Q: Which surface of the target does this nanobody cover? The target is a bacterial RelE/ParE family toxin from a type II toxin-antitoxin system.

Target sequence: MEVRVTKRAQAHIDRAALWWDENRPLAPEAFDEELAEAFSLLSAEPGIGAPVLNVHARGVRRVHLARVHYYLYYRVRGSRVEVLALWHTSRGIGPFL

Starting nanobody: QVQLQESGGGLVQAGGSLRLSCAASGSIDDKTVVTWYRQAPGKQREWVATMLGDGTKVYASSVEGRFTLSRDNAKNTVYLQMNSLKPEDTAVYYCNLLRLSKKYWGQGTQVTVSS

Predicted starting complex, target first:
Amino acid sequence: MEVRVTKRAQAHIDRAALWWDENRPLAPEAFDEELAEAFSLLSAEPGIGAPVLNVHARGVRRVHLARVHYYLYYRVRGSRVEVLALWHTSRGIGPFL
Amino acid sequence: QVQLQESGGGLVQAGGSLRLSCAASGSIDDKTVVTWYRQAPGKQREWVATMLGDGTKVYASSVEGRFTLSRDNAKNTVYLQMNSLKPEDTAVYYCNLLRLSKKYWGQGTQVTVSS
Repeated sequence: MEVRVTKRAQAHIDRAALWWDENRPLAPEAFDEELAEAFSLLSAEPGIGAPVLNVHARGVRRVHLARVHYYLYYRVRGSRVEVLALWHTSRGIGPFL
Repeated sequence: QVQLQESGGGLVQAGGSLRLSCAASGSIDDKTVVTWYRQAPGKQREWVATMLGDGTKVYASSVEGRFTLSRDNAKNTVYLQMNSLKPEDTAVYYCNLLRLSKKYWGQGTQVTVSS
């Protein structure tokens, strides 16, 4: 299944990657590894993520990038996986979707 | 240690096409992730597209339908075909290779799209 990243999710990813490079220099590869694994998982098994029920968009799921402490939010639209947000697990309010 | 060399940048008019190459000194295989980034002057580095080891291709929404990833494992090279180029695509394009928990960067290639 094709994976597409929205413009908003792209901005989240860019910001997180920069933060990781600046703040976790002892594990510079970890963010990119976790993200690549998530993309591969969503492409192969889009139903694997946990449902997200407290958002406006329907059919939203998330997967945990546990090593780097992010959730990746996505939904299935037709034959595609649409990545909607990347959000740090420690934030008190989830992404507005 | 893997060395990366980007090529194929240049000056092109809006609506034109360019093909960027990222040649690696080491093997590109099913454990290799190749990512294209770009950075315009005064702006933050922007993710463009990723080729996963299993052949999965992921594109930023700003380039989807215009940019196409491909690879030639025999040449250890990943390509970014850029069609319908816009002035907003003007940037230095960087190739990044992730394999076996090591991350490598190229030096970048300039793409300039005139209106």

A: It covers a helical face and the neighboring strand. The target's V3, V5, A36 and F39 form a nonpolar patch, met mainly by the binder's CDR2 and framework W47, while its D21, E29, D32 and E33 form an acidic patch facing CDR3. All structures here are models, and the effects on binding are predicted by scoring them, not measured. Numbering is sequential along each chain and follows no antibody scheme.

Q: With the start as the incumbent, the design to beat, what do K57Y in CDR2 and L98Y in CDR3 do?

A: Predicted binding is greatly reduced. Binder L98 rests against the target's D32 and E33, while K57 only grazes its V3. A ring may be too bulky at 98, but the mutant has no reliable pose to inspect.

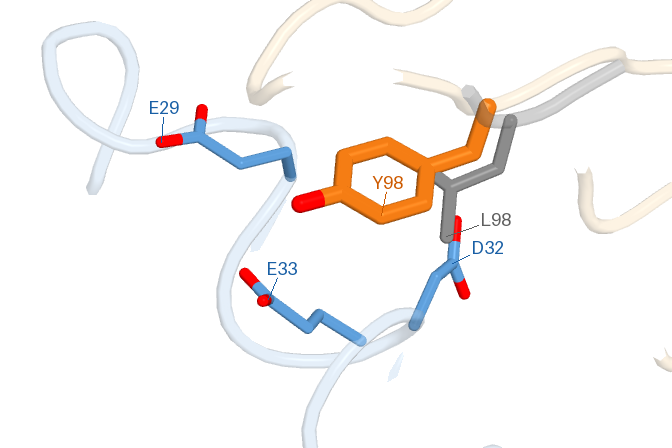
L98Y beside target E29, D32 and E33, with the old side chain gray, the new one orange and target residues blue. Only one of the repeated predictions is pictured each time, with dashes for its possible hydrogen bonds; the text counts only contacts that most of the models share.

Q: What about L52I in CDR2 with L98R?

A: The design ranks far lower. Binder L52 sits against the target's A36, F39 and S40, and isoleucine moves its branch nearer the backbone. Arginine seems suited to the acidic patch, but with no dependable pose the cause stays open.

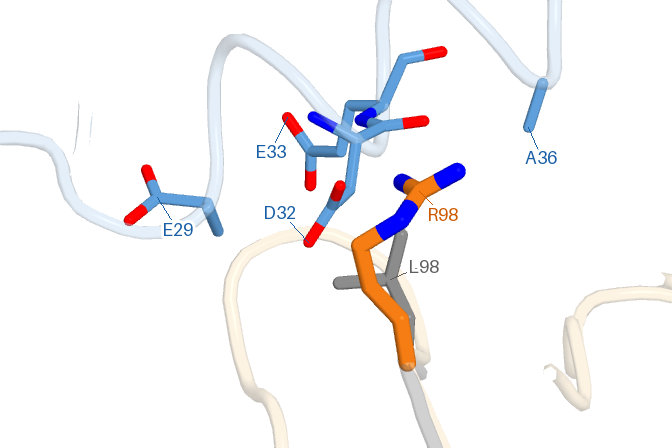
L98R laid onto the incumbent's pose, near target E29, D32, E33 and A36.

Q: And L52F with Y59T, both in CDR2?

A: They are expected to hurt badly, and the binder's placement becomes uncertain. Y59 hardly reaches target V3 and V5, so crowding by the ring at 52 is a plausible, unproven cause.

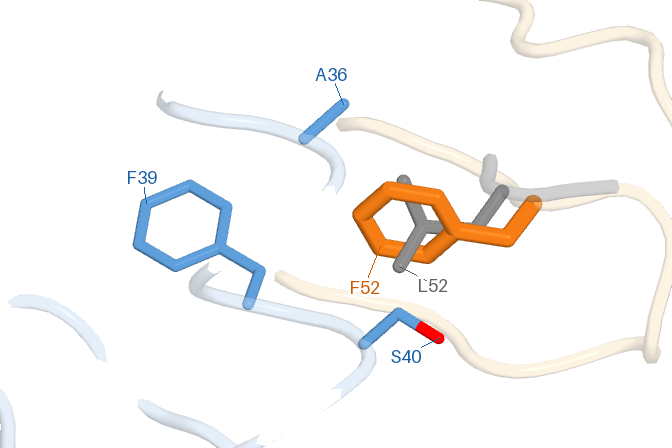
L52F beside target A36, F39 and S40.

Q: How does L52Q fare with S101K in CDR3?

A: It is far inferior by the score. Binder S101 hydrogen-bonds to target E33 through both backbone and side chain. Lysine removes that hydroxyl, and glutamine puts a longer, polar group near target F39. Neither can be placed with confidence.

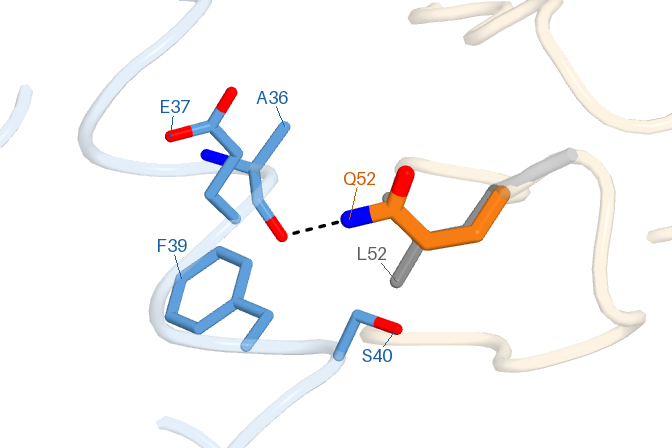
L52Q beside target A36, E37, F39 and S40.

Q: What does L98F do alone?

A: It is predicted to destabilize the complex severely, leaving no trustworthy pose. This time position 98 is responsible, which suggests that a ring fits poorly where leucine meets target D32 and E33.

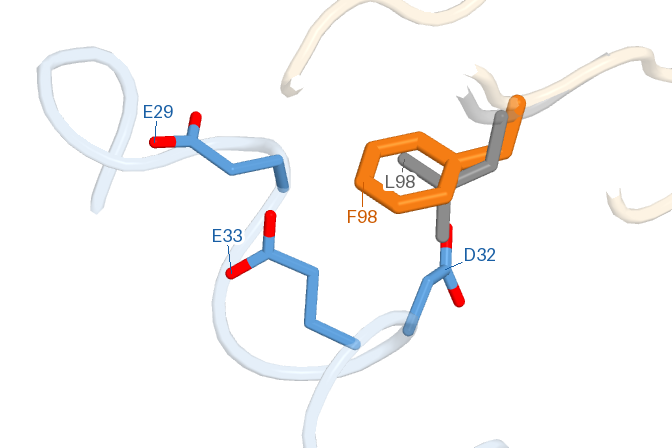
L98F beside target E29, D32 and E33.

Q: How about V58L in CDR2 with N96D in CDR3?

A: That ranks far lower, with no settled pose. Binder V58 nestles against target V3 and F39, where leucine may be too long. N96 skims target D32, so aspartate could add charge repulsion.

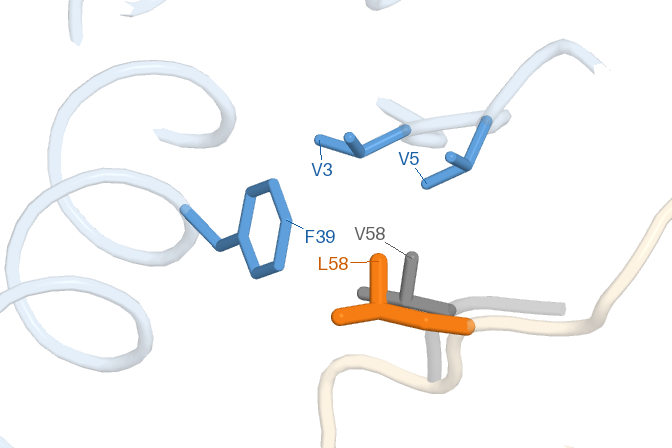
V58L beside target V3, V5 and F39.

Q: And V58L with S101N instead?

A: Predicted binding is again sharply reduced, and the pose is unreliable. The shared V58L is a suspect, but asparagine could also disturb serine's hydrogen bonds to target E33. The start remains the incumbent.

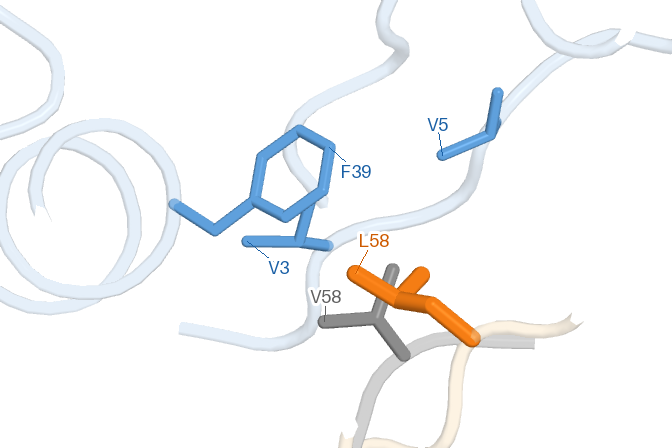
V58L with target V3, V5 and F39 around it.

Q: What comes of V34M in CDR1 with L52T?

A: This design is far superior by the score and becomes the incumbent. Position 34 has no steady target contact before or after. The smaller T52 keeps target A36 but releases F39 and, in this model, S40. In the framework, Y37 gains a hydrogen bond to target D32, W47 trades target Q10 for I13, and S61 loses its backbone bond to target V5. Threonine may let the binder settle differently.

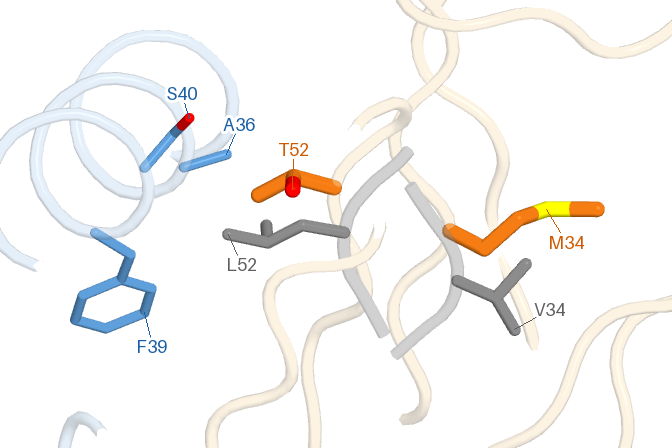
L52T and V34M, with target A36, F39 and S40.

Q: From there, what does T56V in CDR2 do?

A: It is expected to help, and is carried forward. Threonine only brushes target F39, S40 and S43, whereas valine packs against S43. Swapping a hydroxyl for a methyl probably makes a snugger contact, although binder S61 loses a hydrogen bond to target Q10.

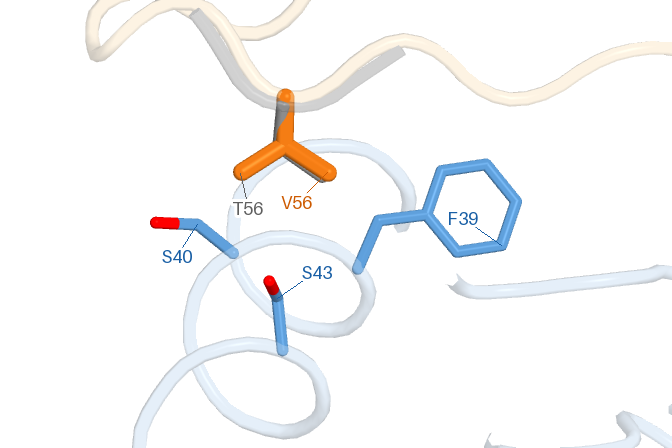
T56V beside target F39, S40 and S43.

Q: What about T52I with S101L?

A: The pair ranks far lower. In the incumbent, T52 touches target A36 and S40. Isoleucine keeps only A36, and binder D54 loses its hydrogen bond to S40. L101 leans on target E29, which serine now scarcely reaches, but that puts a greasy group among acids.

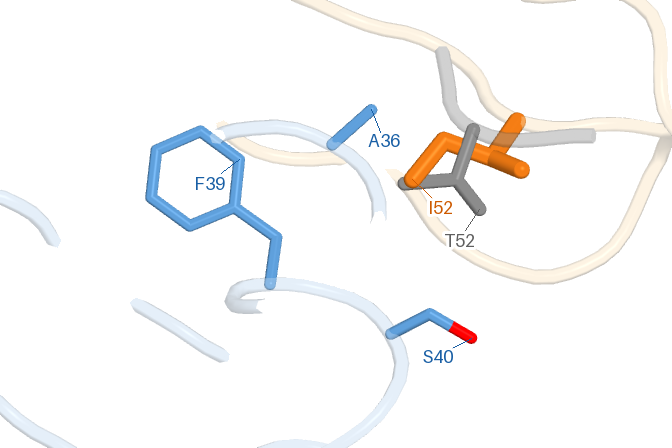
T52I beside target A36, F39 and S40.

Q: And L98E with K103R, both in CDR3?

A: They are predicted to destabilize the complex greatly, and no credible pose emerges. Glutamate would face target E29, D32 and E33, probably repelling them. Arginine keeps the charge of K103 but may not reproduce its salt bridges to target D21 and D32.

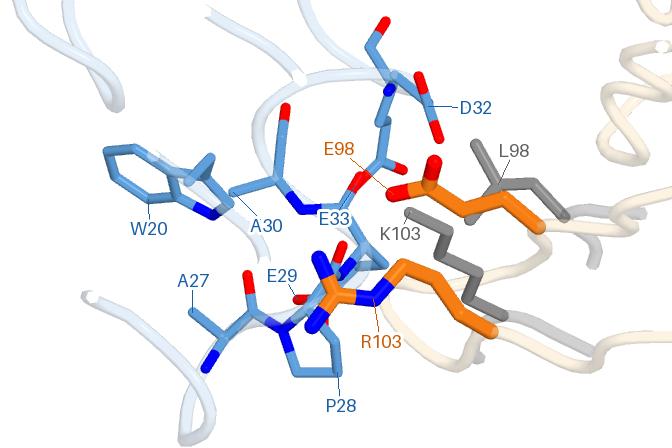
L98E and K103R laid onto the incumbent's pose, near target P28, E29, D32 and E33.

Q: What happens with the reversion T52L alone?

A: Predicted binding is strongly reduced. Leucine regains target F39, but binder W47 loses target I13 and F39, and Y37 loses its hydrogen bond to target D32. Since M34 stays, this isolates the value of T52, which apparently leaves room for the framework to engage.

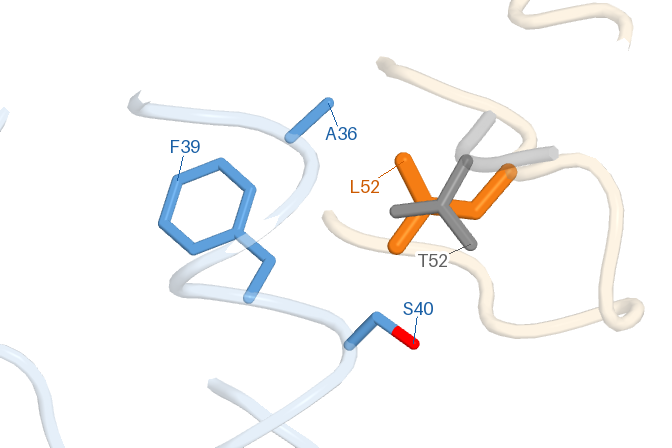
T52L beside target A36, F39 and S40.

Q: How do L98I and S101R fare?

A: They rank higher, and both join the incumbent. I98 keeps target E29 and D32 but lets go of E33, while binder T50 gains target A36. R101 lies against target E29 and may benefit from the acidic surroundings, despite the target's positive R67 nearby. Neither mutation can be credited alone.

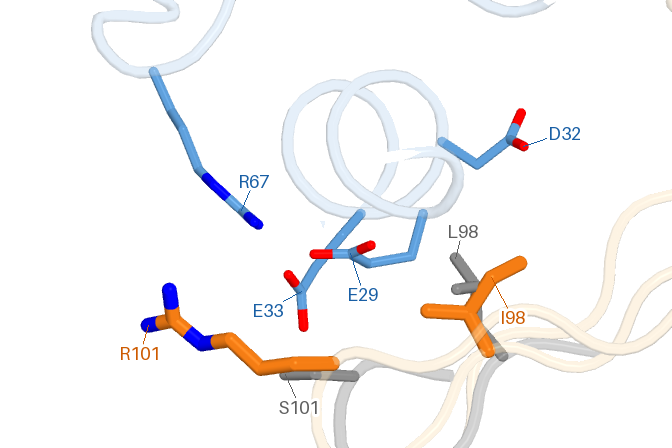
L98I and S101R beside target E29, D32, E33 and R67.

Q: What about R101I with its CDR3 neighbor K102R?

A: The design is inferior by the score. Position 101 still packs against target E29 and 102 still only grazes it, so the contacts explain little. Losing a positive charge near the acidic patch may matter.

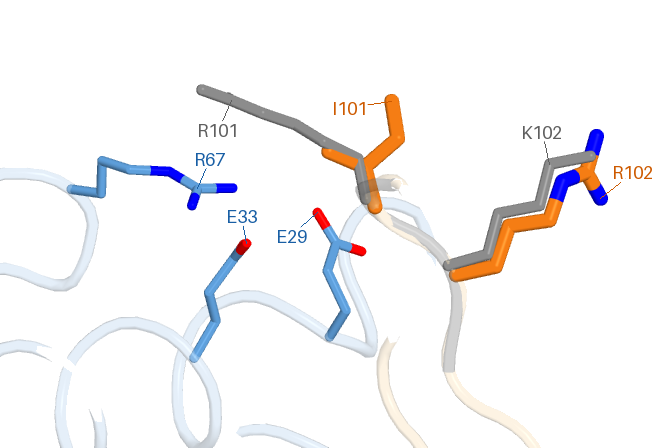
R101I and K102R beside target E29, E33 and R67.

Q: And V58F with R101T?

A: They are expected to hurt considerably. F58 keeps target V3 and F39 and reaches S43, but binder V56 loses S43, and T50 loses target A36 and F39. The ring seems to displace its neighbors. T101 still touches target E29, without the charge.

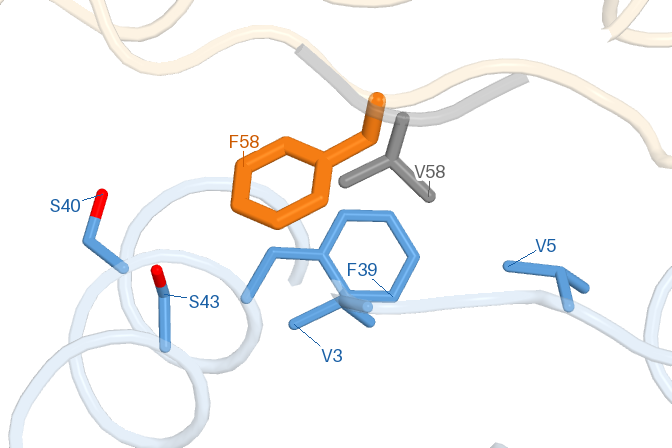
V58F beside target V3, V5, F39, S40 and S43.

Q: What do T50W and V56K do in CDR2?

A: The design ranks far lower. Tryptophan adds target D32 and L35 to threonine's A36 and F39, and K56 still meets target S43. However, binder Y37 loses its packing on target A17 and D32, and W47 loses target F39. Added bulk may come at the framework's expense.

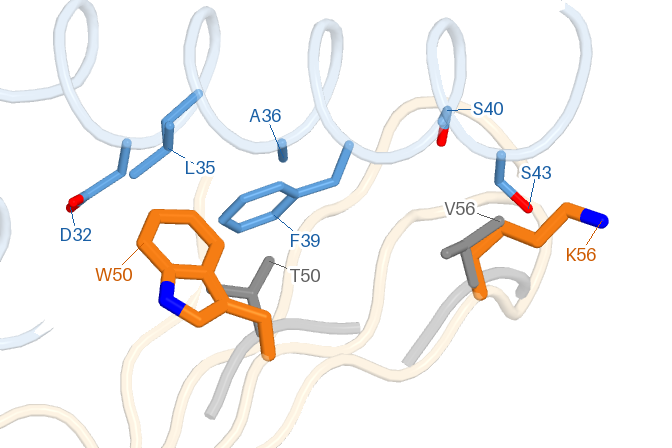
T50W and V56K beside target D32, L35, A36, F39 and S43.

Q: How about Y59N with K102R?

A: Predicted binding is essentially unchanged, so the incumbent stays. Before and after, position 59 only skims target V5, and 102 target E29, which may explain the tolerance. Binder R101 gains contact with target R67, to no evident benefit.

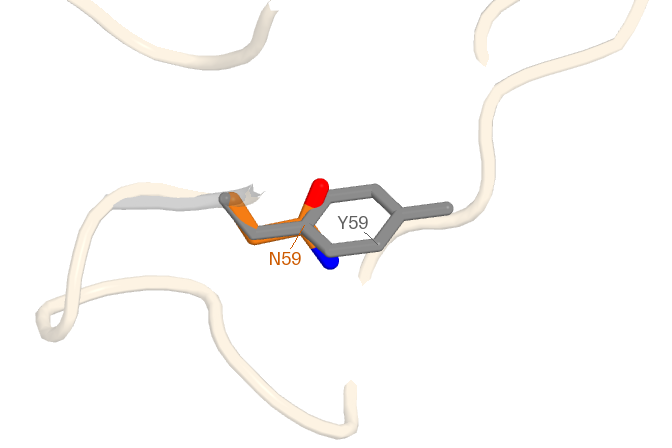
Y59N, with no target residue close enough to be drawn.

Q: Which design is best overall?

A: The one carrying V34M, L52T, T56V, L98I and S101R, which ranks far higher than the start and has a confidently predicted interface.

Its sequence: QVQLQESGGGLVQAGGSLRLSCAASGSIDDKTVMTWYRQAPGKQREWVATMTGDGVKVYASSVEGRFTLSRDNAKNTVYLQMNSLKPEDTAVYYCNLIRLRKKYWGQGTQVTVSS

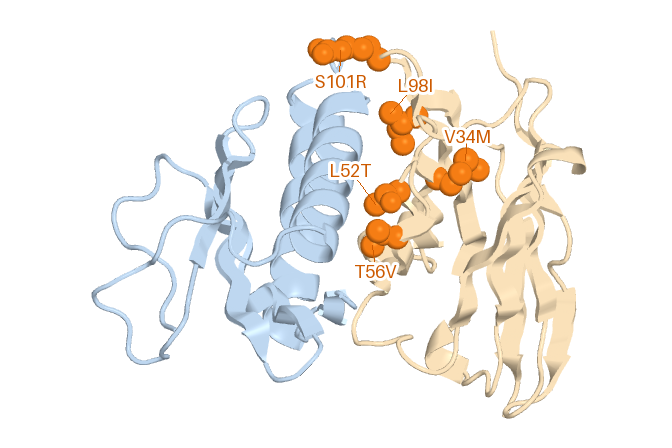
The final complex, with the target pale blue, the binder pale orange and side chains that differ from the start as orange spheres.

Q: So what does this target want from a binder?

A: Around the target's A36, F39 and S43, the predictions favor compact CDR2 side chains: T50, T52, V56 and V58, with single mutations supporting T52 and V56. These appear to leave room for binder W47 on target V5, I13 and F39, and for hydrogen bonds from Y37 to target D32 and from D54 to target S40.

At the acidic patch, they favor an aliphatic residue at 98, best as isoleucine paired with R101, and retain K103 bridging target D21 and D32. Binder positions 59 and 102 look tolerant.

They disfavor phenylalanine at 98 and leucine at 52. On the weaker evidence of paired mutations, they also disfavor tyrosine or a charge at 98 and larger side chains at 50, 52 and 58. A bigger residue can touch more of this target while costing its neighbors their contacts.